Student: The target is a bacterial Fic family protein, possibly just one domain of it: MNDQPWSHLITLNSVVDMHRESIARFGGDPFPEPVPGCVESSLGAAWNAELYAAKPGSVPGLCFAGCLLFYLIRNHCFVDGNKRAAWAASMEVLRTLGLTVHASDHEAEEFCLDVITGRASVHTGIDVCLWLAPRLLGLPDRR
The starting binder is a nanobody: DVQLVESGGGLVQPGGSLRLSCAASESISRFLTMAWYRQGPGEQRELVAVIIGESYTLYADSVKGRFTISRDNAKNMVYLLMSNLRPEDTAVYYCNRTPDAPWGQGTQVTVSS

Here is the predicted structure of the unmutated complex.
Amino acid sequence: MNDQPWSHLITLNSVVDMHRESIARFGGDPFPEPVPGCVESSLGAAWNAELYAAKPGSVPGLCFAGCLLFYLIRNHCFVDGNKRAAWAASMEVLRTLGLTVHASDHEAEEFCLDVITGRASVHTGIDVCLWLAPRLLGLPDRR
Amino acid sequence: DVQLVESGGGLVQPGGSLRLSCAASESISRFLTMAWYRQGPGEQRELVAVIIGESYTLYADSVKGRFTISRDNAKNMVYLLMSNLRPEDTAVYYCNRTPDAPWGQGTQVTVSS
Repeated sequence: MNDQPWSHLITLNSVVDMHRESIARFGGDPFPEPVPGCVESSLGAAWNAELYAAKPGSVPGLCFAGCLLFYLIRNHCFVDGNKRAAWAASMEVLRTLGLTVHASDHEAEEFCLDVITGRASVHTGIDVCLWLAPRLLGLPDRR
Repeated sequence: DVQLVESGGGLVQPGGSLRLSCAASESISRFLTMAWYRQGPGEQRELVAVIIGESYTLYADSVKGRFTISRDNAKNMVYLLMSNLRPEDTAVYYCNRTPDAPWGQGTQVTVSS
């Protein structure tokens, strides 16, 4: 329930809260509540992809972040705000790993639309990781 | 800003091999990612390979199994080892640290019988 293997990176409640906050800030219909089990299934599918991709030299959690973005968009767990919630969730996973993504709001939105449509060869969660990877930056040291 | 100079391109027969080099003007050890891109005649620039940190690599499907990206932070070098080259690999190849950083001149690879 609340002790999932990915819980050190992100939780179900965090994803739901990010969606709620996004609707409050940018508009959209928050109702009905998310499709039951949809967000949890997306988290689980992304974690399975992380485990399958694990190998020496892997960046732990990177595949999870990309596949979570992919599944949250493709599974359409919310009536409105799916792209924004999926992006926020993926960025939170990366932040926990000490990473950020160098992309403008327009680039991020356009990419999320490509994930929805399968354009630009975005057919799998690994394709999301390929898009993210050259855009990754490390978080600056605390001073 | 960091200047990047690509080299090692040339004319090669199908099935041949080349090793591209990317020399950086400053230390690359502080850059999390380094990547190779290519742009064929009349095409958009596309990602070919990326290396994250020391050893985590990802490749476009079109080159997987044939190309290997590596980096040598001590020498400020990034490499692309290309094998089993095909005519469709003909392009100008570029290295960069992010897609929006300034691009170098690139190095031409031509695969022709």
How does it sit, with each chain numbered sequentially rather than by an antibody scheme?

Tutor: All the structures and binding effects here are computed, not measured, and may be mistaken. The nanobody covers a largely hydrophobic patch. In CDR1, its L32 lies against target L136 and L137. Framework L47 and CDR2 residues V50, I52 and L58 gather around the target helix bearing L130, A133 and P134, while binder Y56 reaches target S58, V59 and L62. In CDR3, P99 rests on target P134 and R135, and D100 hydrogen-bonds to target H102.

Student: The first trial is L32I, at the CDR1 leucine touching target L136 and L137. What happens?

Tutor: It is disfavored by the calculation, and no reliable bound arrangement emerges. Isoleucine branches closer to the backbone than leucine, which may fit this target strand less well.

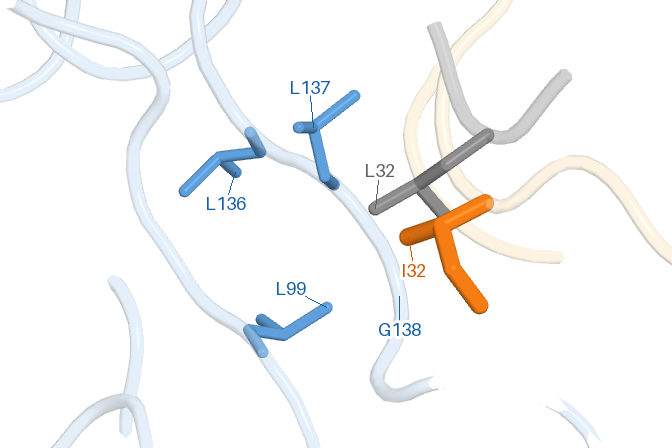
Binder L32I is shown near target L136 and L137, with the old side chain gray, the new one orange and target residues blue. Only one of the repeated predictions is pictured each time, with dashes for its possible hydrogen bonds; the text follows the consensus of the predictions, so the two can differ.

Student: What about Y56L in CDR2, where the tyrosine meets target S58, V59 and L62?

Tutor: The predicted effect is negative. The variant cannot be placed with confidence, so its contacts are unknown, but leucine may cover the target loop less fully than a broad aromatic ring.

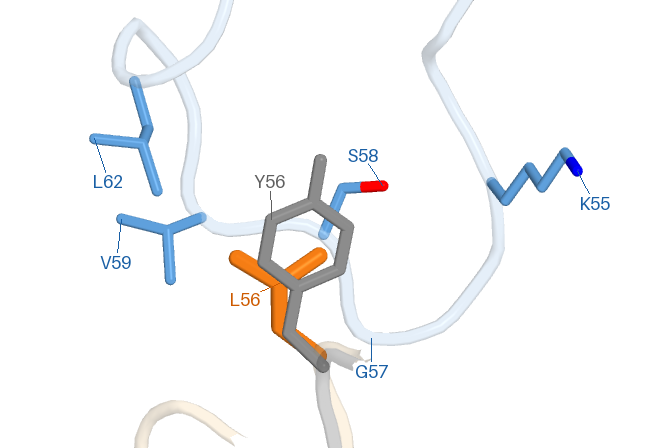
Binder Y56L is shown with target S58, V59 and L62.

Student: And L58V, at the CDR2 leucine resting on target L130?

Tutor: That is computed to be unfavorable, again without a dependable pose. Valine may be too short to reach the helix. The starting sequence remains the working design.

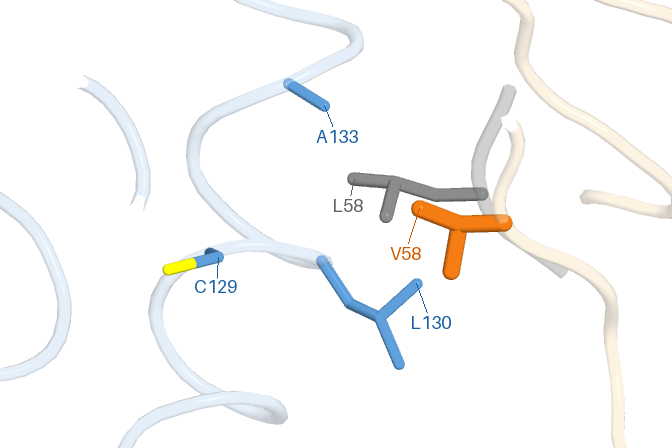
Binder L58V appears beside target C129, L130 and A133.

Student: I52V removes a carbon from the CDR2 residue touching target V59 and A133. How does it fare?

Tutor: It is favored by the calculation and enters the working design. Valine keeps those contacts and also meets target L136. A smaller hydrophobic side chain perhaps lets the loop settle more snugly.

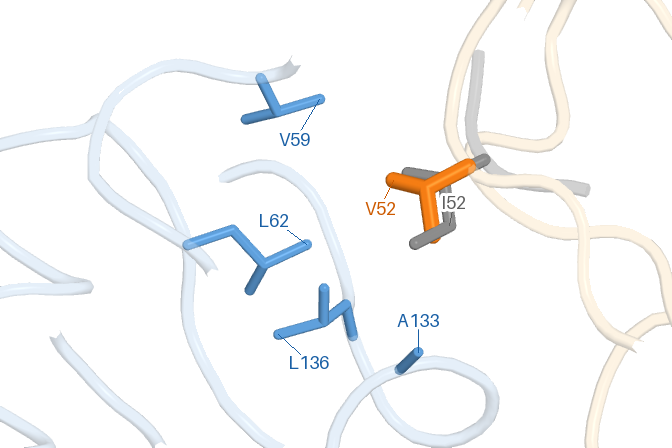
Binder I52V is shown among target V59, L62, A133 and L136.

Student: With V52 in place, binder Y56 still touches target S58, V59 and L62. What does Y56L do here?

Tutor: It is predicted to be damaging, so tyrosine stays. Leucine holds on to target S58 and L62 but loses V59, which suggests that the ring's breadth matters.

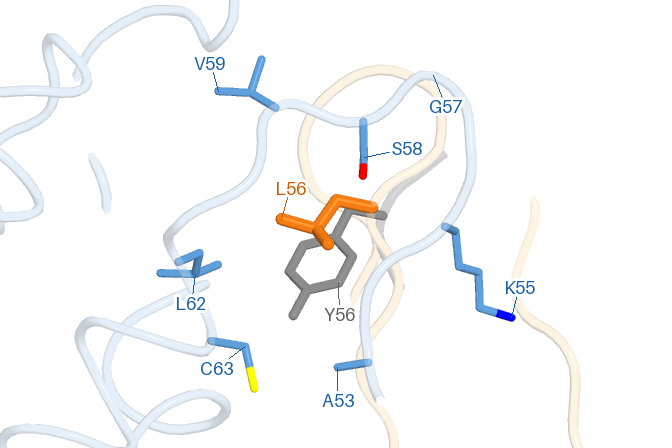
Binder Y56L is drawn with target residues including S58, V59 and L62.

Student: In CDR1 of the working design, T33 lies against target P134. What comes of T33I?

Tutor: The calculation strongly disfavors it, and gives no trustworthy placement. Isoleucine adds bulk and removes a hydroxyl, and either change could be costly so close to the helix.

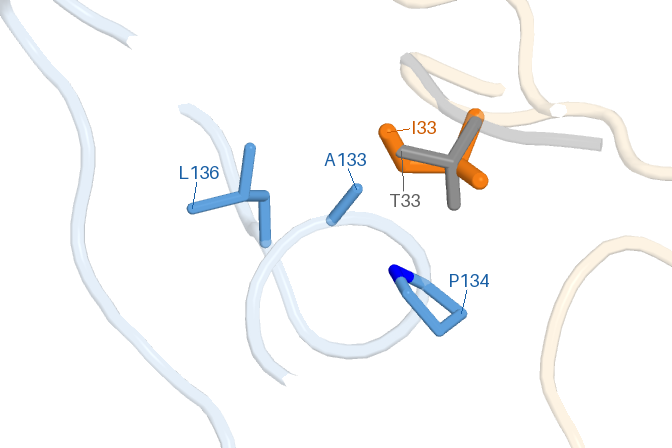
Binder T33I appears with target A133, P134 and L136.

Student: D100E lengthens the CDR3 acid that hydrogen-bonds to target H102. Does that matter?

Tutor: It is predicted to be tolerated, with essentially no change, and the working design keeps D100. Glutamate rests against H102 without the hydrogen bond and comes near the negative charge of target E107. The extra reach seems to offer no net benefit.

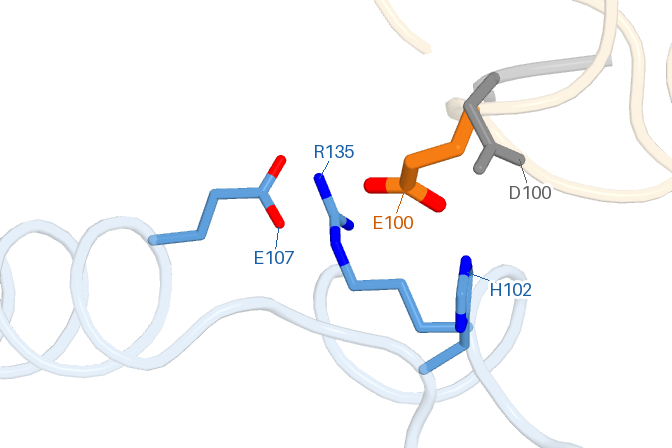
Binder D100E is shown with target H102, E107 and R135.

Student: Binder V52 currently touches target V59, A133 and L136. What is the effect of V52G?

Tutor: The predicted effect is strongly negative, and the variant has no convincing bound position. Glycine has no side chain, so it probably leaves a gap in the hydrophobic patch and may loosen CDR2.

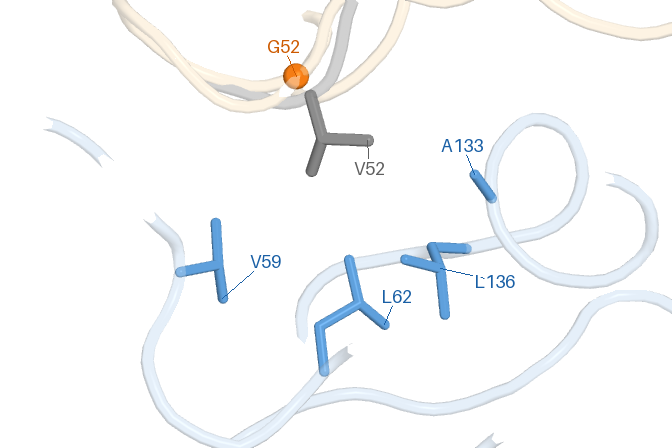
The V52G variant is laid onto the earlier design's pose, near target V59, L62, A133 and L136.

Student: How about L58S? That binder leucine now contacts target C129 and L130.

Tutor: It is computed to be highly unfavorable. There is no reliable pose to inspect, but serine is small and polar. Taken with the valine result, this suggests that the position needs a hydrophobic side chain with leucine's reach.

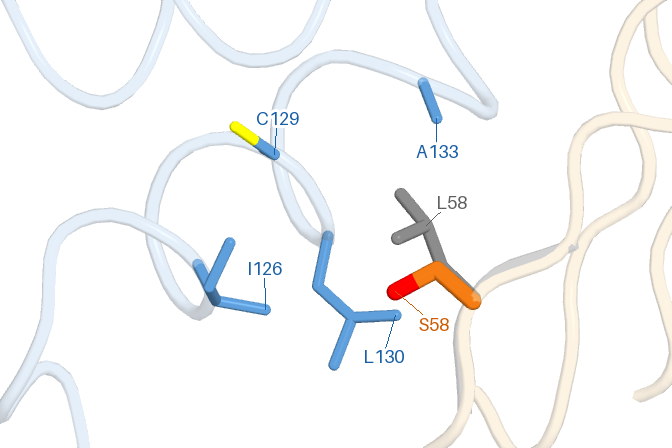
The L58S variant is laid onto the earlier design's pose, near target I126, C129, L130 and A133.

Student: T33S takes a methyl group off the CDR1 threonine next to target P134. What follows?

Tutor: This substitution is predicted to be advantageous and joins I52V in the working design. Serine still touches P134 and gains a hydrogen bond to the backbone of target A133. Losing the methyl may give the hydroxyl room to approach, and a tight space would also account for the isoleucine result.

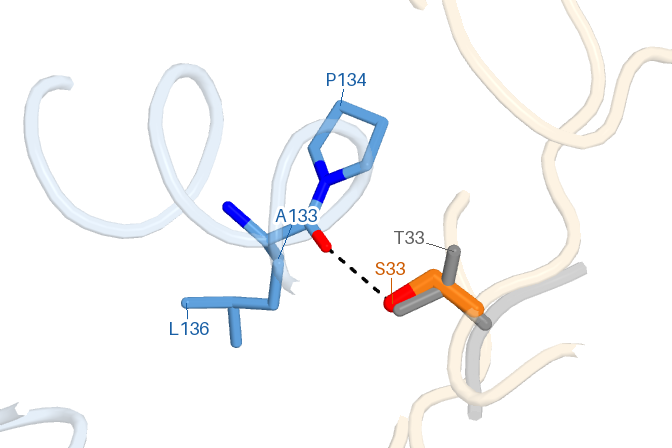
Binder T33S is drawn beside target A133, P134 and L136.

Student: With S33 added, what does Y56L do at the tyrosine's contact with target S58, V59 and L62?

Tutor: Once more the calculation disfavors it. Leucine again reaches S58 and L62 but misses V59. The preference for tyrosine holds in each background tried, so it probably reflects the local fit.

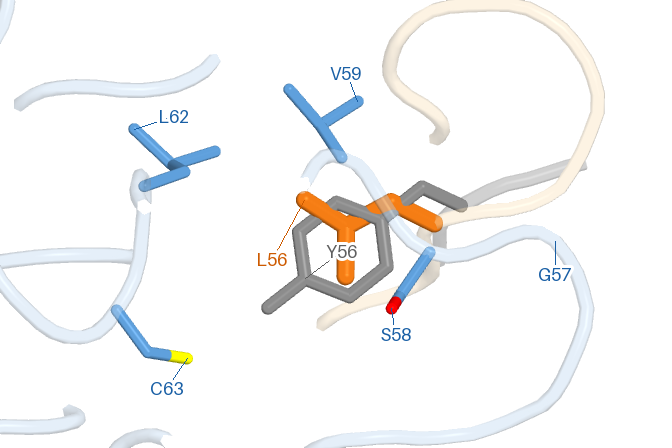
Binder Y56L appears with target G57, S58, V59 and L62.

Student: Its CDR2 neighbor T57 only grazes target K55. What about T57D?

Tutor: The predicted effect is positive, and the working design becomes T33S/I52V/T57D. Aspartate forms a salt bridge with K55, and its backbone hydrogen-bonds to the same residue. Pairing a negative charge with this loop lysine likely turns a marginal contact into a useful one.

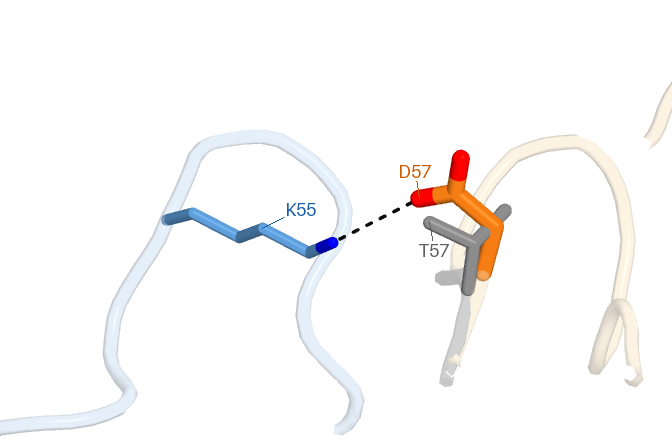
Binder T57D is shown with target K55.

Student: Binder V52 now rests only on target A133. What if V52I restores the original residue?

Tutor: The reversal is computed to be unfavorable, so valine is kept. Isoleucine also touches A133, and the contacts do not explain the difference. Crowding by the extra carbon is a possibility consistent with the earlier comparison.

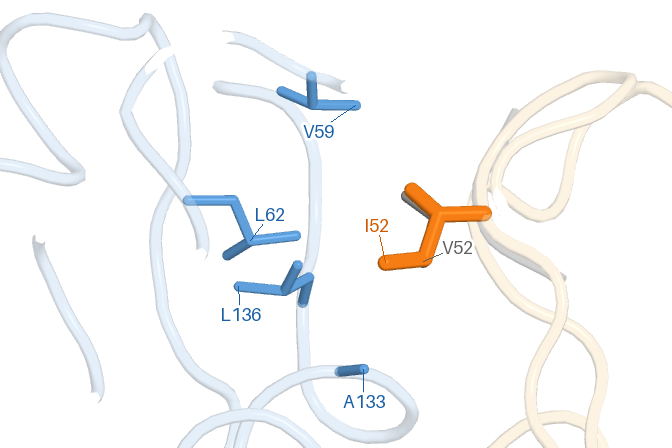
Binder V52I is drawn among target V59, L62, A133 and L136.

Student: Y59I changes a CDR2 tyrosine that just brushes target L130. How does that come out?

Tutor: The predicted effect is about neutral, and Y59 stays. Isoleucine makes similarly faint contact with L130, so the position appears to be peripheral.

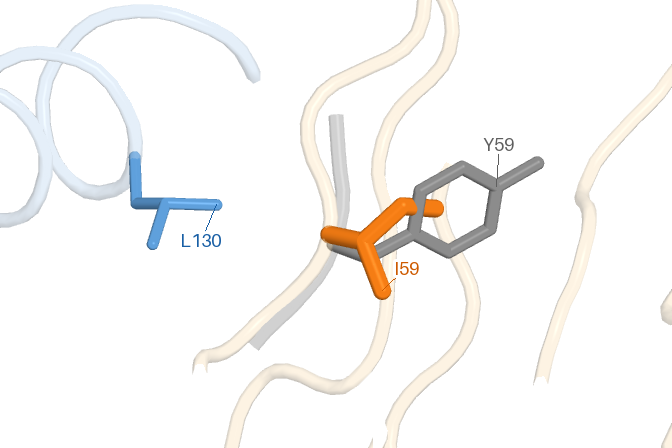
Binder Y59I appears beside target L130.

Student: In CDR3, T98 makes only glancing contact with target P134. What does T98W do?

Tutor: It is predicted to be damaging and is not carried forward. Tryptophan and binder P99 now lie against target H102, and binder R97 gains a hydrogen bond to the backbone of target L136. However, binder S33 loses its packing against target P134, and P99 leaves target P134 and R135. The large ring seems to shift the interface, giving up contacts worth more than those it creates.

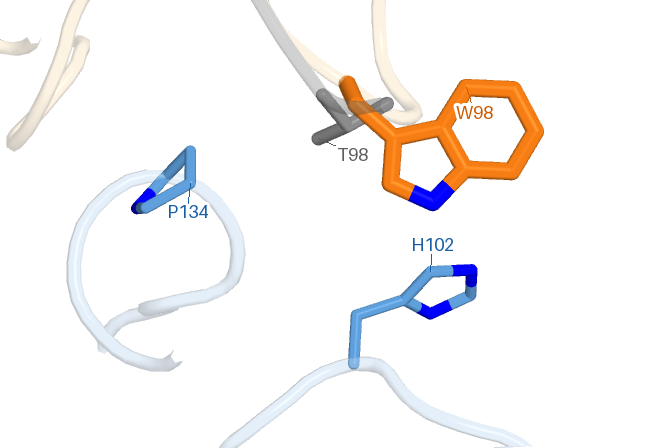
Binder T98W is shown with target H102 and P134.

Student: Which design is best overall?

Tutor: The one carrying T33S/I52V/T57D. The calculation strongly favors it over the start, although confidence in its modelled interface is only moderate. Its sequence is: DVQLVESGGGLVQPGGSLRLSCAASESISRFLSMAWYRQGPGEQRELVAVIVGESYDLYADSVKGRFTISRDNAKNMVYLLMSNLRPEDTAVYYCNRTPDAPWGQGTQVTVSS

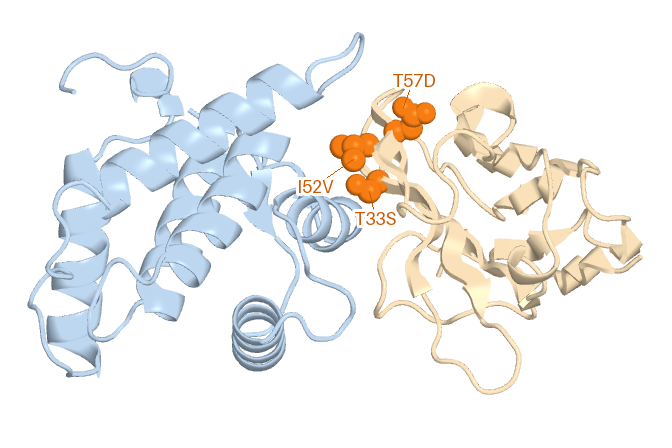
The whole final complex is shown with the target pale blue, the binder pale orange and the side chains changed by T33S/I52V/T57D as orange spheres.

Student: So what does this target want from a binder?

Tutor: The predictions favor closely fitted hydrophobic cover over target L130, A133, P134, L136 and L137. On the binder, that means leucine at 32 and 58, and valine at 52, where isoleucine appears too large and glycine far too small. Tyrosine is preferred to leucine at 56, against target S58, V59 and L62. Binder L47, V50 and P99 also line the helix, though no trial varies them.

Around that patch, the predictions favor well-placed polar groups: serine at binder 33 for the backbone of target A133, and aspartate at binder 57 for target K55. Either acid is tolerated at binder 100, beside target H102. Binder D61 sits near the like charge of target D127, with an untested effect. The calculations argue against adding bulk at binder 33 or 98, stripping the side chain from 52, or shortening 58, and they suggest that new contacts are a poor trade if they cost the packing around target P134.